# Tuning a nanobody against a RelE-family toxin

The target was the RelE-family toxin of a toxin-antitoxin system from Mobiluncus mulieris.

Target sequence: MKKVVYSARAEQQLWELQDYIAVKSGFLDVGESFISEIVDFCDSMGELPLLGTLREDLRPGLRIVGFRRRVVIAYVARAKRIEILGVFYGGQDYESRLSTDGN

Starting nanobody, numbered sequentially: QVQLQESGGGLVQAGGSLRLSCAASGTVFSLLAMGWYRQAPGKQREWVAGINSRGITDYADFVKGRFTISRDNAKNTVFLQMNSLKPEDTAVYYCNRGKNARSPSRTPWGKGTQVTVSS

All structures and effects here were computed, and none was confirmed by experiment.

## The CDR1 loop

The first candidate changed the binder's valine 28 to isoleucine, leucine 31 to valine and lysine 99 to arginine. Val28 had rested on the target's Tyr6, Leu31 on Leu14 and Trp15, and Lys99 on Ser33. Predicted affinity was higher, and this became the template for further mutations. Ile28 additionally reached the target's Glu11, Leu14 and Val39, and Val31 added Ile35. Fuller hydrophobic packing may explain the gain, though the mutations shared the credit.

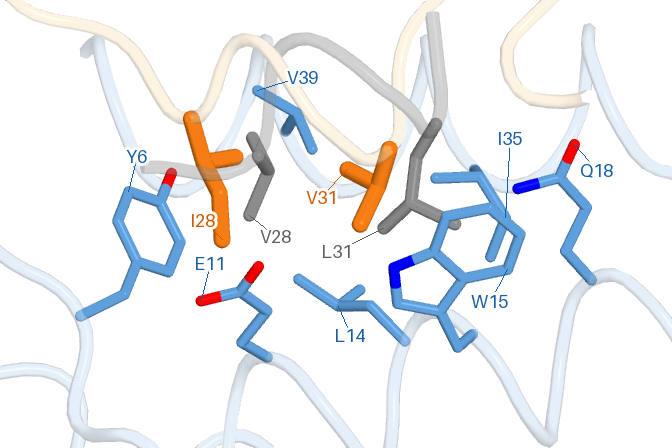
Binder mutations Val28 to Ile and Leu31 to Val (old side chains gray, new orange), with target residues including Tyr6, Leu14 and Trp15 in blue. The close-ups each come from a single predicted structure, whose polar contacts are dashed; the discussion ignores those that don't recur across predictions.

Next, threonine 27, hydrogen-bonded to the target's Asp43, went to alanine. This was expected to hurt. Ala27 only grazed the target's Tyr6, and the missing hydroxyl was the likely cost.

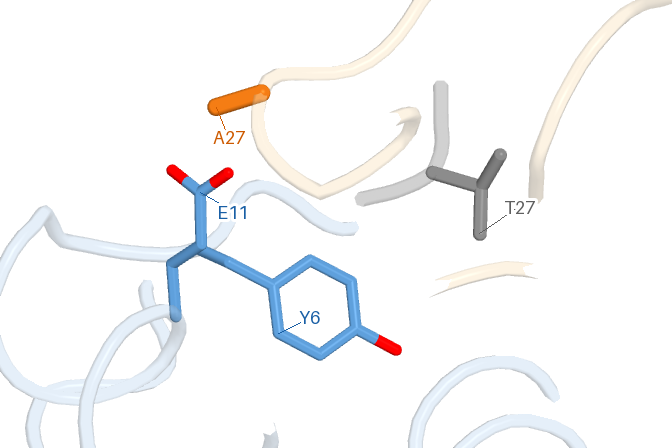
Thr27 to Ala near target Tyr6 and Glu11, with the old binder overlaid on the new pose.

Isoleucine 28 to lysine came with threonine 107 to serine. Ile28 had nestled among the target's Tyr6, Glu11, Leu14 and Val39, while Thr107 brushed Asp40. The predicted loss was large, and the binder could not be placed reliably. A charge in a mostly hydrophobic site was one plausible cause.

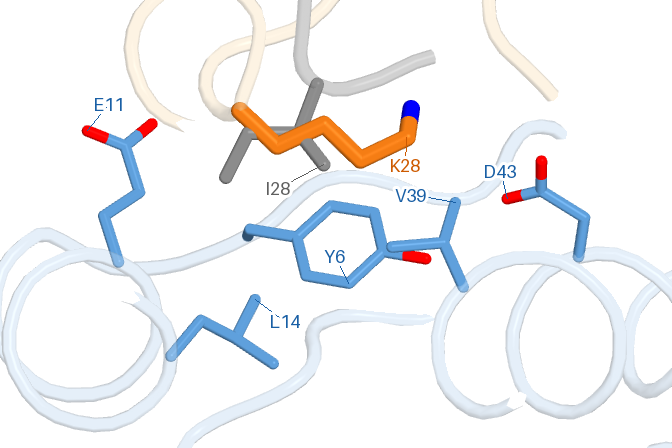
Ile28 to Lys beside target Tyr6, Glu11, Leu14 and Val39.

Glycine 26, which only skimmed the target's Asp43, became tryptophan. The mutation was predicted to be helpful and joined the template. Trp26 hydrogen-bonded to Asp43, while the binder's Thr27 left that partner for the target's Val5 and the backbone of Tyr6. The large ring seemed to give CDR1 a new anchor.

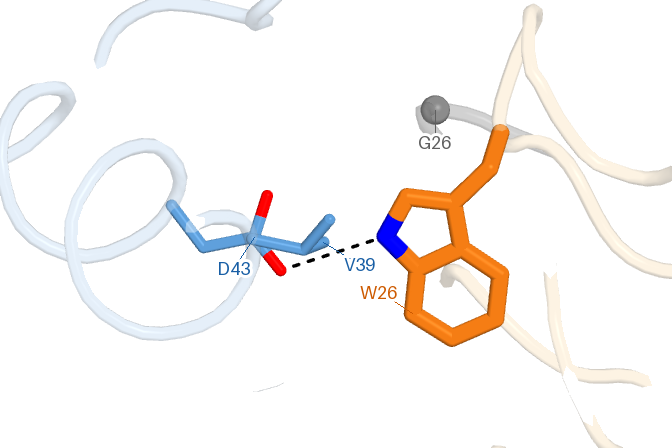
Gly26 to Trp near target Val39 and Asp43, with the old binder overlaid on the new pose.

## CDR2 and CDR3

One candidate combined asparagine 52 to lysine, serine 53 to histidine and arginine 97 to asparagine. Asn52 had hydrogen-bonded to the target's Glu32, Ser53 had met Trp15 and Gln18, and Arg97 had engaged Ser36, Val39 and Asp40. It was far less likely to bind, by the model, and had no dependable pose. Too many polar contacts may have been disturbed at once.

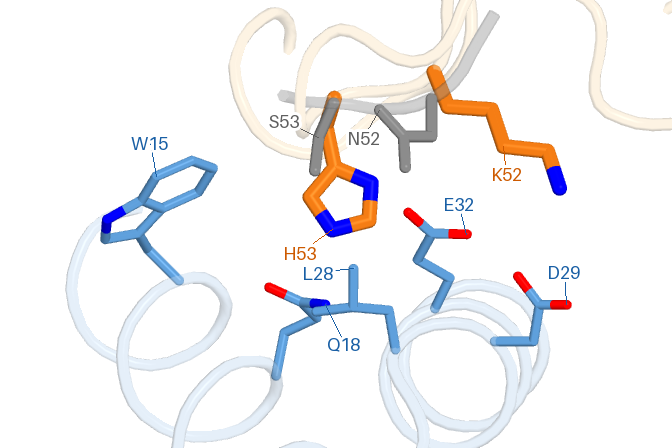
Asn52 to Lys and Ser53 to His near target Trp15, Gln18 and Glu32.

Threonine 57 to isoleucine and arginine 102 to glycine altered residues with no stable hold on the target. The result was a predicted gain, and both entered the template. Neither new residue made steady contact either, but the binder's Arg99 traded its backbone bond to the target's Ser33 for salt bridges with Asp29 and Glu32, and Trp26 settled onto the target's Val39. The effect was probably indirect, perhaps through a more flexible CDR3.

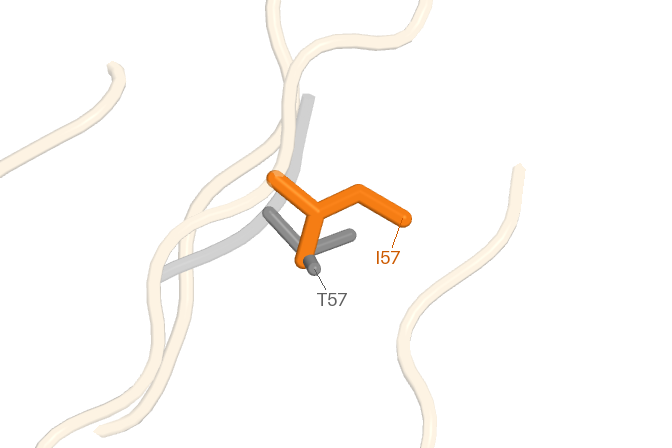
Thr57 to Ile, with no target residue near enough to show.

Arginine 54 to asparagine, arginine 97 to leucine and arginine 106 to asparagine followed. Arg54 had formed a salt bridge with the target's Asp19 and Arg97 with Asp40, which Arg106 also touched. Predicted affinity was far lower, and no trustworthy pose emerged. Stripping positive charge probably suited this acidic surface poorly.

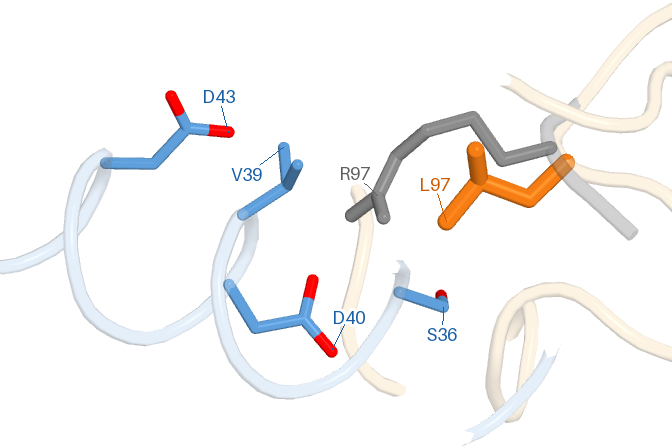
Arg97 to Leu near target Ser36, Val39 and Asp40, with the variant overlaid on the earlier pose.

## Around the target's helices

Serine 30 to leucine, valine 31 to leucine and isoleucine 56 to threonine were tried together. Ser30 had hydrogen-bonded to the target's Glu11, Val31 had lain against Leu14 and Trp15, and Ile56 had grazed Leu28. The set was expected to hurt badly. Leu31 kept its partners, but Leu30 and Thr56 found none, and the binder's Asn52 let go of the target's Glu32. The lost hydrogen bonds may have contributed.

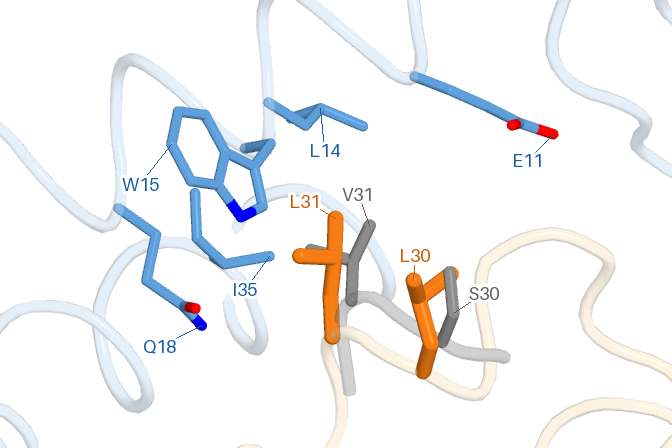
Ser30 to Leu and Val31 to Leu near target Glu11, Leu14 and Trp15.

Another candidate took serine 103 to leucine and threonine 107 to tyrosine. Ser103 had no regular partner, and Thr107 lightly touched the target's Asp40 and Asp43. The pair was predicted to be harmful, so the template stood. Neither larger side chain gained a real contact, and the binder's Arg106 stopped packing against Asp40, perhaps displaced by its bulkier neighbour.

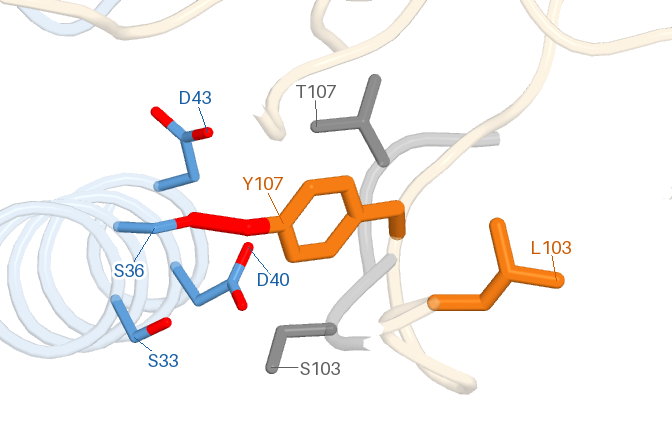
Ser103 to Leu and Thr107 to Tyr near target Ser36, Asp40 and Asp43.

Isoleucine 28, seated on the target's Tyr6, Glu11 and Leu14, then went to lysine alone. This brought a large predicted loss. Lys28 kept only Tyr6, and the binder's Trp26 lost the target's Val39 and Asp43. Lysine here was thus damaging by itself in the model, apparently by unseating this stretch of CDR1.

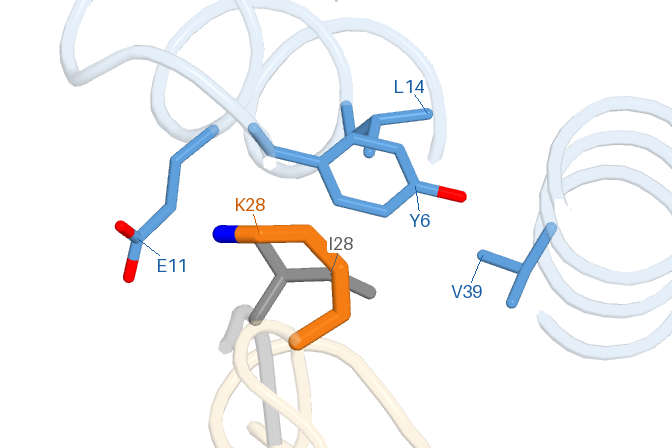
Ile28 to Lys among target Tyr6, Glu11, Leu14 and Val39.

Leucine 32 to glycine was paired with serine 103 to phenylalanine. Leu32 had just brushed the target's Ile35 and Val39, and Ser103 had no lasting contact. The candidate was much less likely to bind, by the model. Gly32 bonded through its backbone to the target's Gln18 and Phe103 lay across Glu32, Ser33 and Ser36, but the pose shifted. The new contacts seemingly failed to offset those lost by the binder's Trp26 and Thr27.

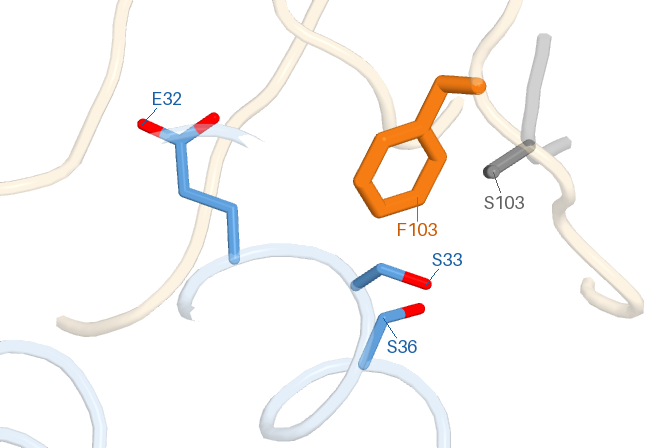
Ser103 to Phe beside target Glu32, Ser33 and Ser36.

Valine 31 to serine replaced a residue that packed against the target's Leu14 and Trp15 and bonded through its backbone to Gln18. Predicted affinity was lower. Ser31 made only glancing contacts, and the binder's Ile28 lost Leu14. A small polar side chain probably left this hydrophobic patch poorly covered.

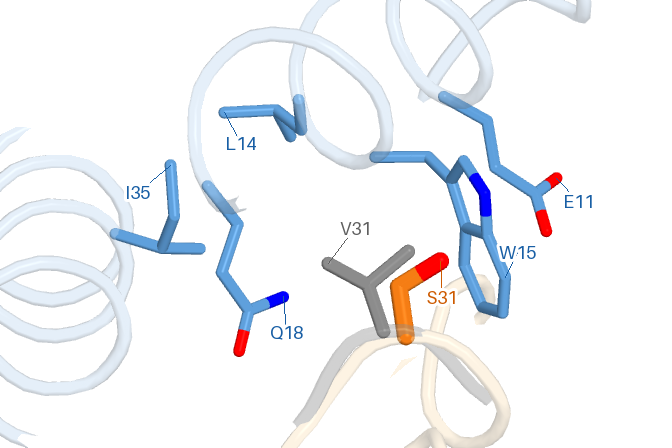
Val31 to Ser near target Leu14, Trp15 and Gln18.

Asparagine 52 to lysine returned, now with threonine 107 to arginine. Asn52 had hydrogen-bonded to the target's Glu32, while Thr107 skirted Asp40 and Asp43. The combination was predicted to be very harmful. Lys52 formed salt bridges with the target's Asp29 and Glu32, and Arg107 engaged Ser36 and Asp40. However, the binder's Arg99 lost its salt bridges and Arg97 lost a hydrogen bond to Ser36, suggesting that the added charges competed for partners already taken.

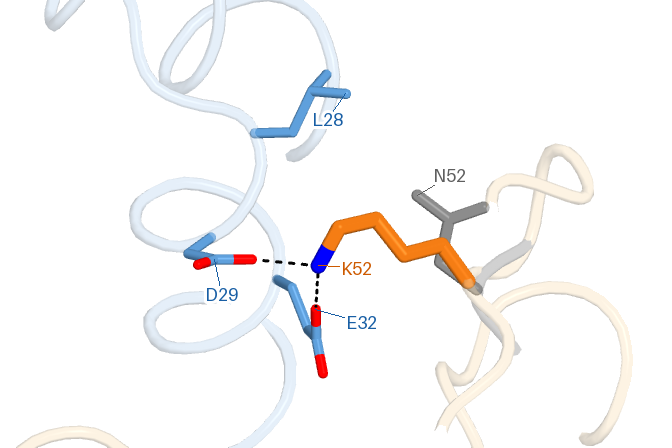
Asn52 to Lys beside target Leu28, Asp29 and Glu32.

Serine 30 to alanine accompanied serine 105 to arginine. Ser30 had bonded to the target's Glu11, and Ser105 had grazed Ser36 and Asp40. These mutations were expected to hurt. Ala30 merely skimmed the target's Trp15 and Arg105 found no steady partner, so the Glu11 bond apparently went uncompensated.

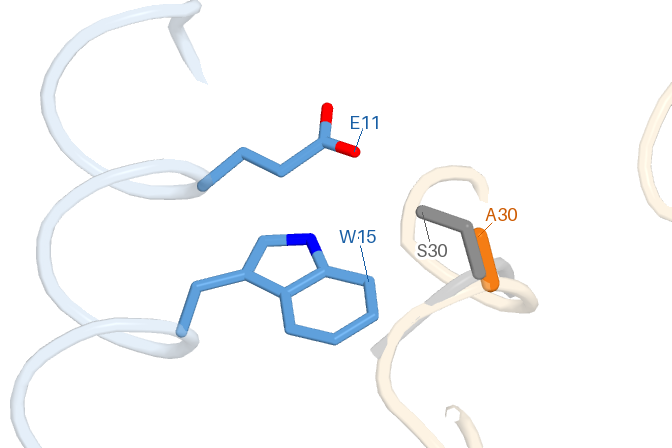
Ser30 to Ala near target Glu11 and Trp15.

## The Tyr6, Trp15 and Glu32 sites

Isoleucine 28 to valine came with serine 53 to aspartate. Ile28 had touched the target's Tyr6, Glu11 and Leu14, and Ser53 had contacted Trp15 and Gln18. The outcome was a predicted loss. Val28 retained its partners, while Asp53 kept Gln18 but lost Trp15. Negative charge facing an acidic target may have mattered, though the effects could not be separated.

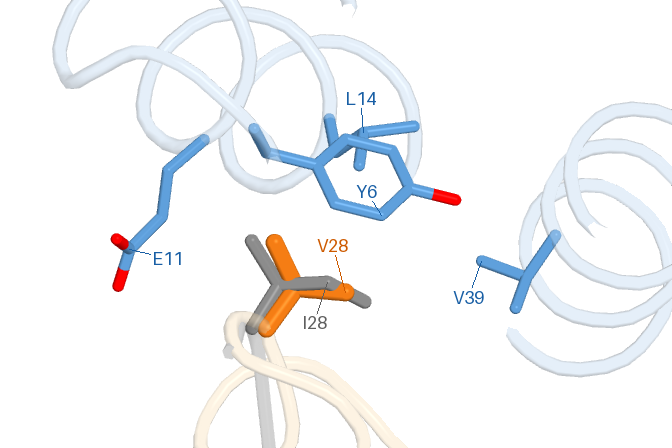
Ile28 to Val beside target Tyr6, Glu11 and Leu14.

Isoleucine 28 to valine and valine 31 to leucine restored the starting residues at two positions that both touched the target's Leu14. This candidate was less likely to bind, by the model. Leu31 added the target's Ile35, but Val28 lost Leu14, and the binder's Ser30 and Asn52 lost their hydrogen bonds. The template's pairing probably seated the loop better.

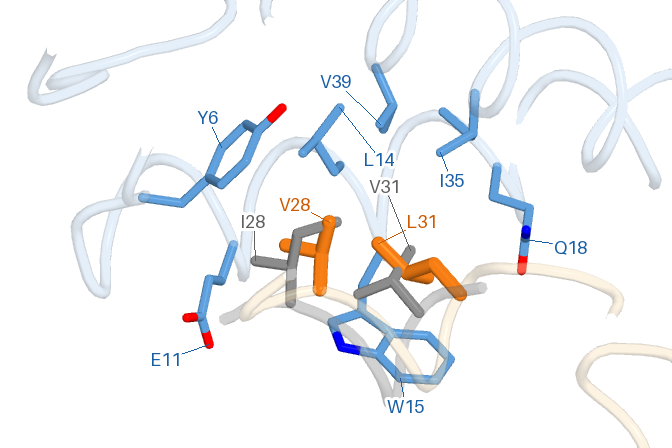
Ile28 to Val and Val31 to Leu near target Tyr6, Leu14, Trp15 and Ile35.

Isoleucine 28 to tyrosine was combined with serine 103 to glutamine and arginine 106 to asparagine. Ile28 had occupied the site by the target's Tyr6 and Leu14, Ser103 had been free, and Arg106 had held Asp40. Predicted affinity was much lower. Tyr28 took over the target's Val39 and Asp43 from the binder's Trp26, while Gln103 and Asn106 made no stable contact. Crowding in CDR1 and the lost hold on Asp40 were both plausible causes.

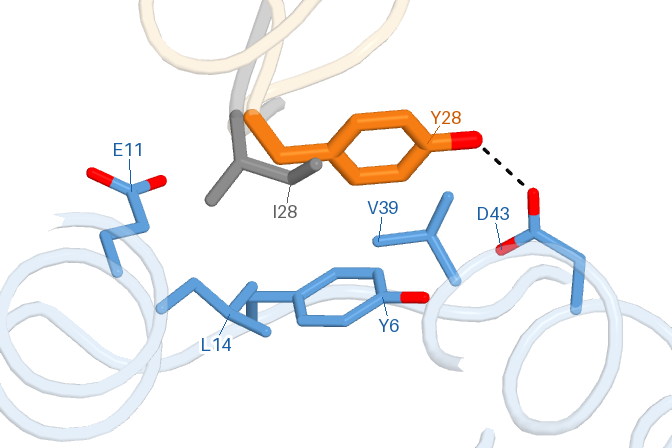
Ile28 to Tyr near target Tyr6, Val39 and Asp43.

Arginine 99 to phenylalanine was tried with threonine 107 to glycine. Arg99 had paired with the target's Asp29 and Glu32, and Thr107 had lightly met Asp40 and Asp43. The predicted loss was large. Phe99 hardly reached its acidic neighbours, Gly107 made no steady contact, and the binder's Arg106 released Asp40. An uncharged ring was presumably a poor substitute for salt bridges.

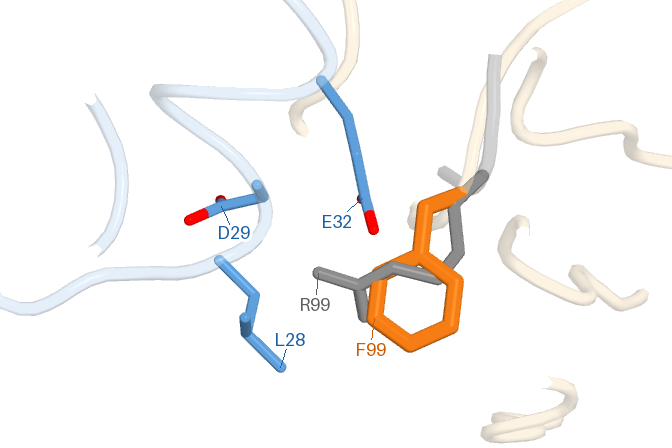
Arg99 to Phe beside target Leu28, Asp29 and Glu32.

## The whole interface

The best design was the template carrying Trp26, Ile28, Val31, Ile57, Arg99 and Gly102. It was far more likely to bind than the starting nanobody, by the model, and its interface was confidently predicted.

Final sequence: QVQLQESGGGLVQAGGSLRLSCAASWTIFSVLAMGWYRQAPGKQREWVAGINSRGIIDYADFVKGRFTISRDNAKNTVFLQMNSLKPEDTAVYYCNRGRNAGSPSRTPWGKGTQVTVSS

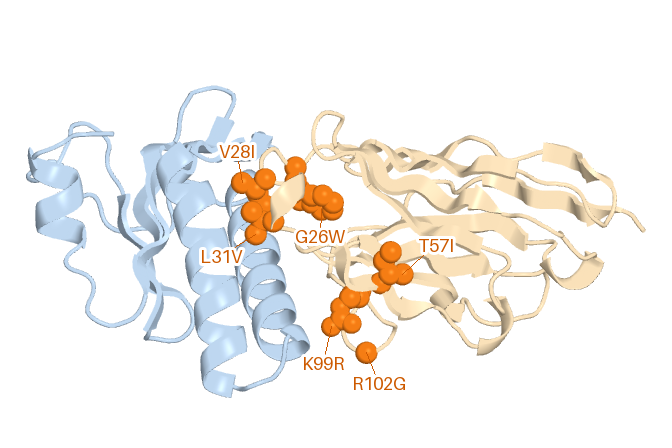
The final complex, with the target pale blue, the binder pale orange and mutated side chains as orange spheres.

In CDR1, the predictions favored tryptophan at 26 against the target's Val39 and Asp43, and branched hydrophobic residues over its Tyr6, Leu14 and Trp15: isoleucine at 28 and valine at 31. Small hydroxyl side chains suited 27 and 30, bonding to the target's Tyr6 backbone and Glu11.

Elsewhere, they favored keeping the binder's Asn52 and Ser53 for hydrogen bonds to the target's Glu32 and Gln18, and arginines at 54, 97, 99 and 106 facing its Asp19, Asp29, Glu32 and Asp40, although these positions were changed only in combinations. They argued against lysine at 28, serine at 31, removing those arginines, and adding charge or bulk that displaced existing contacts.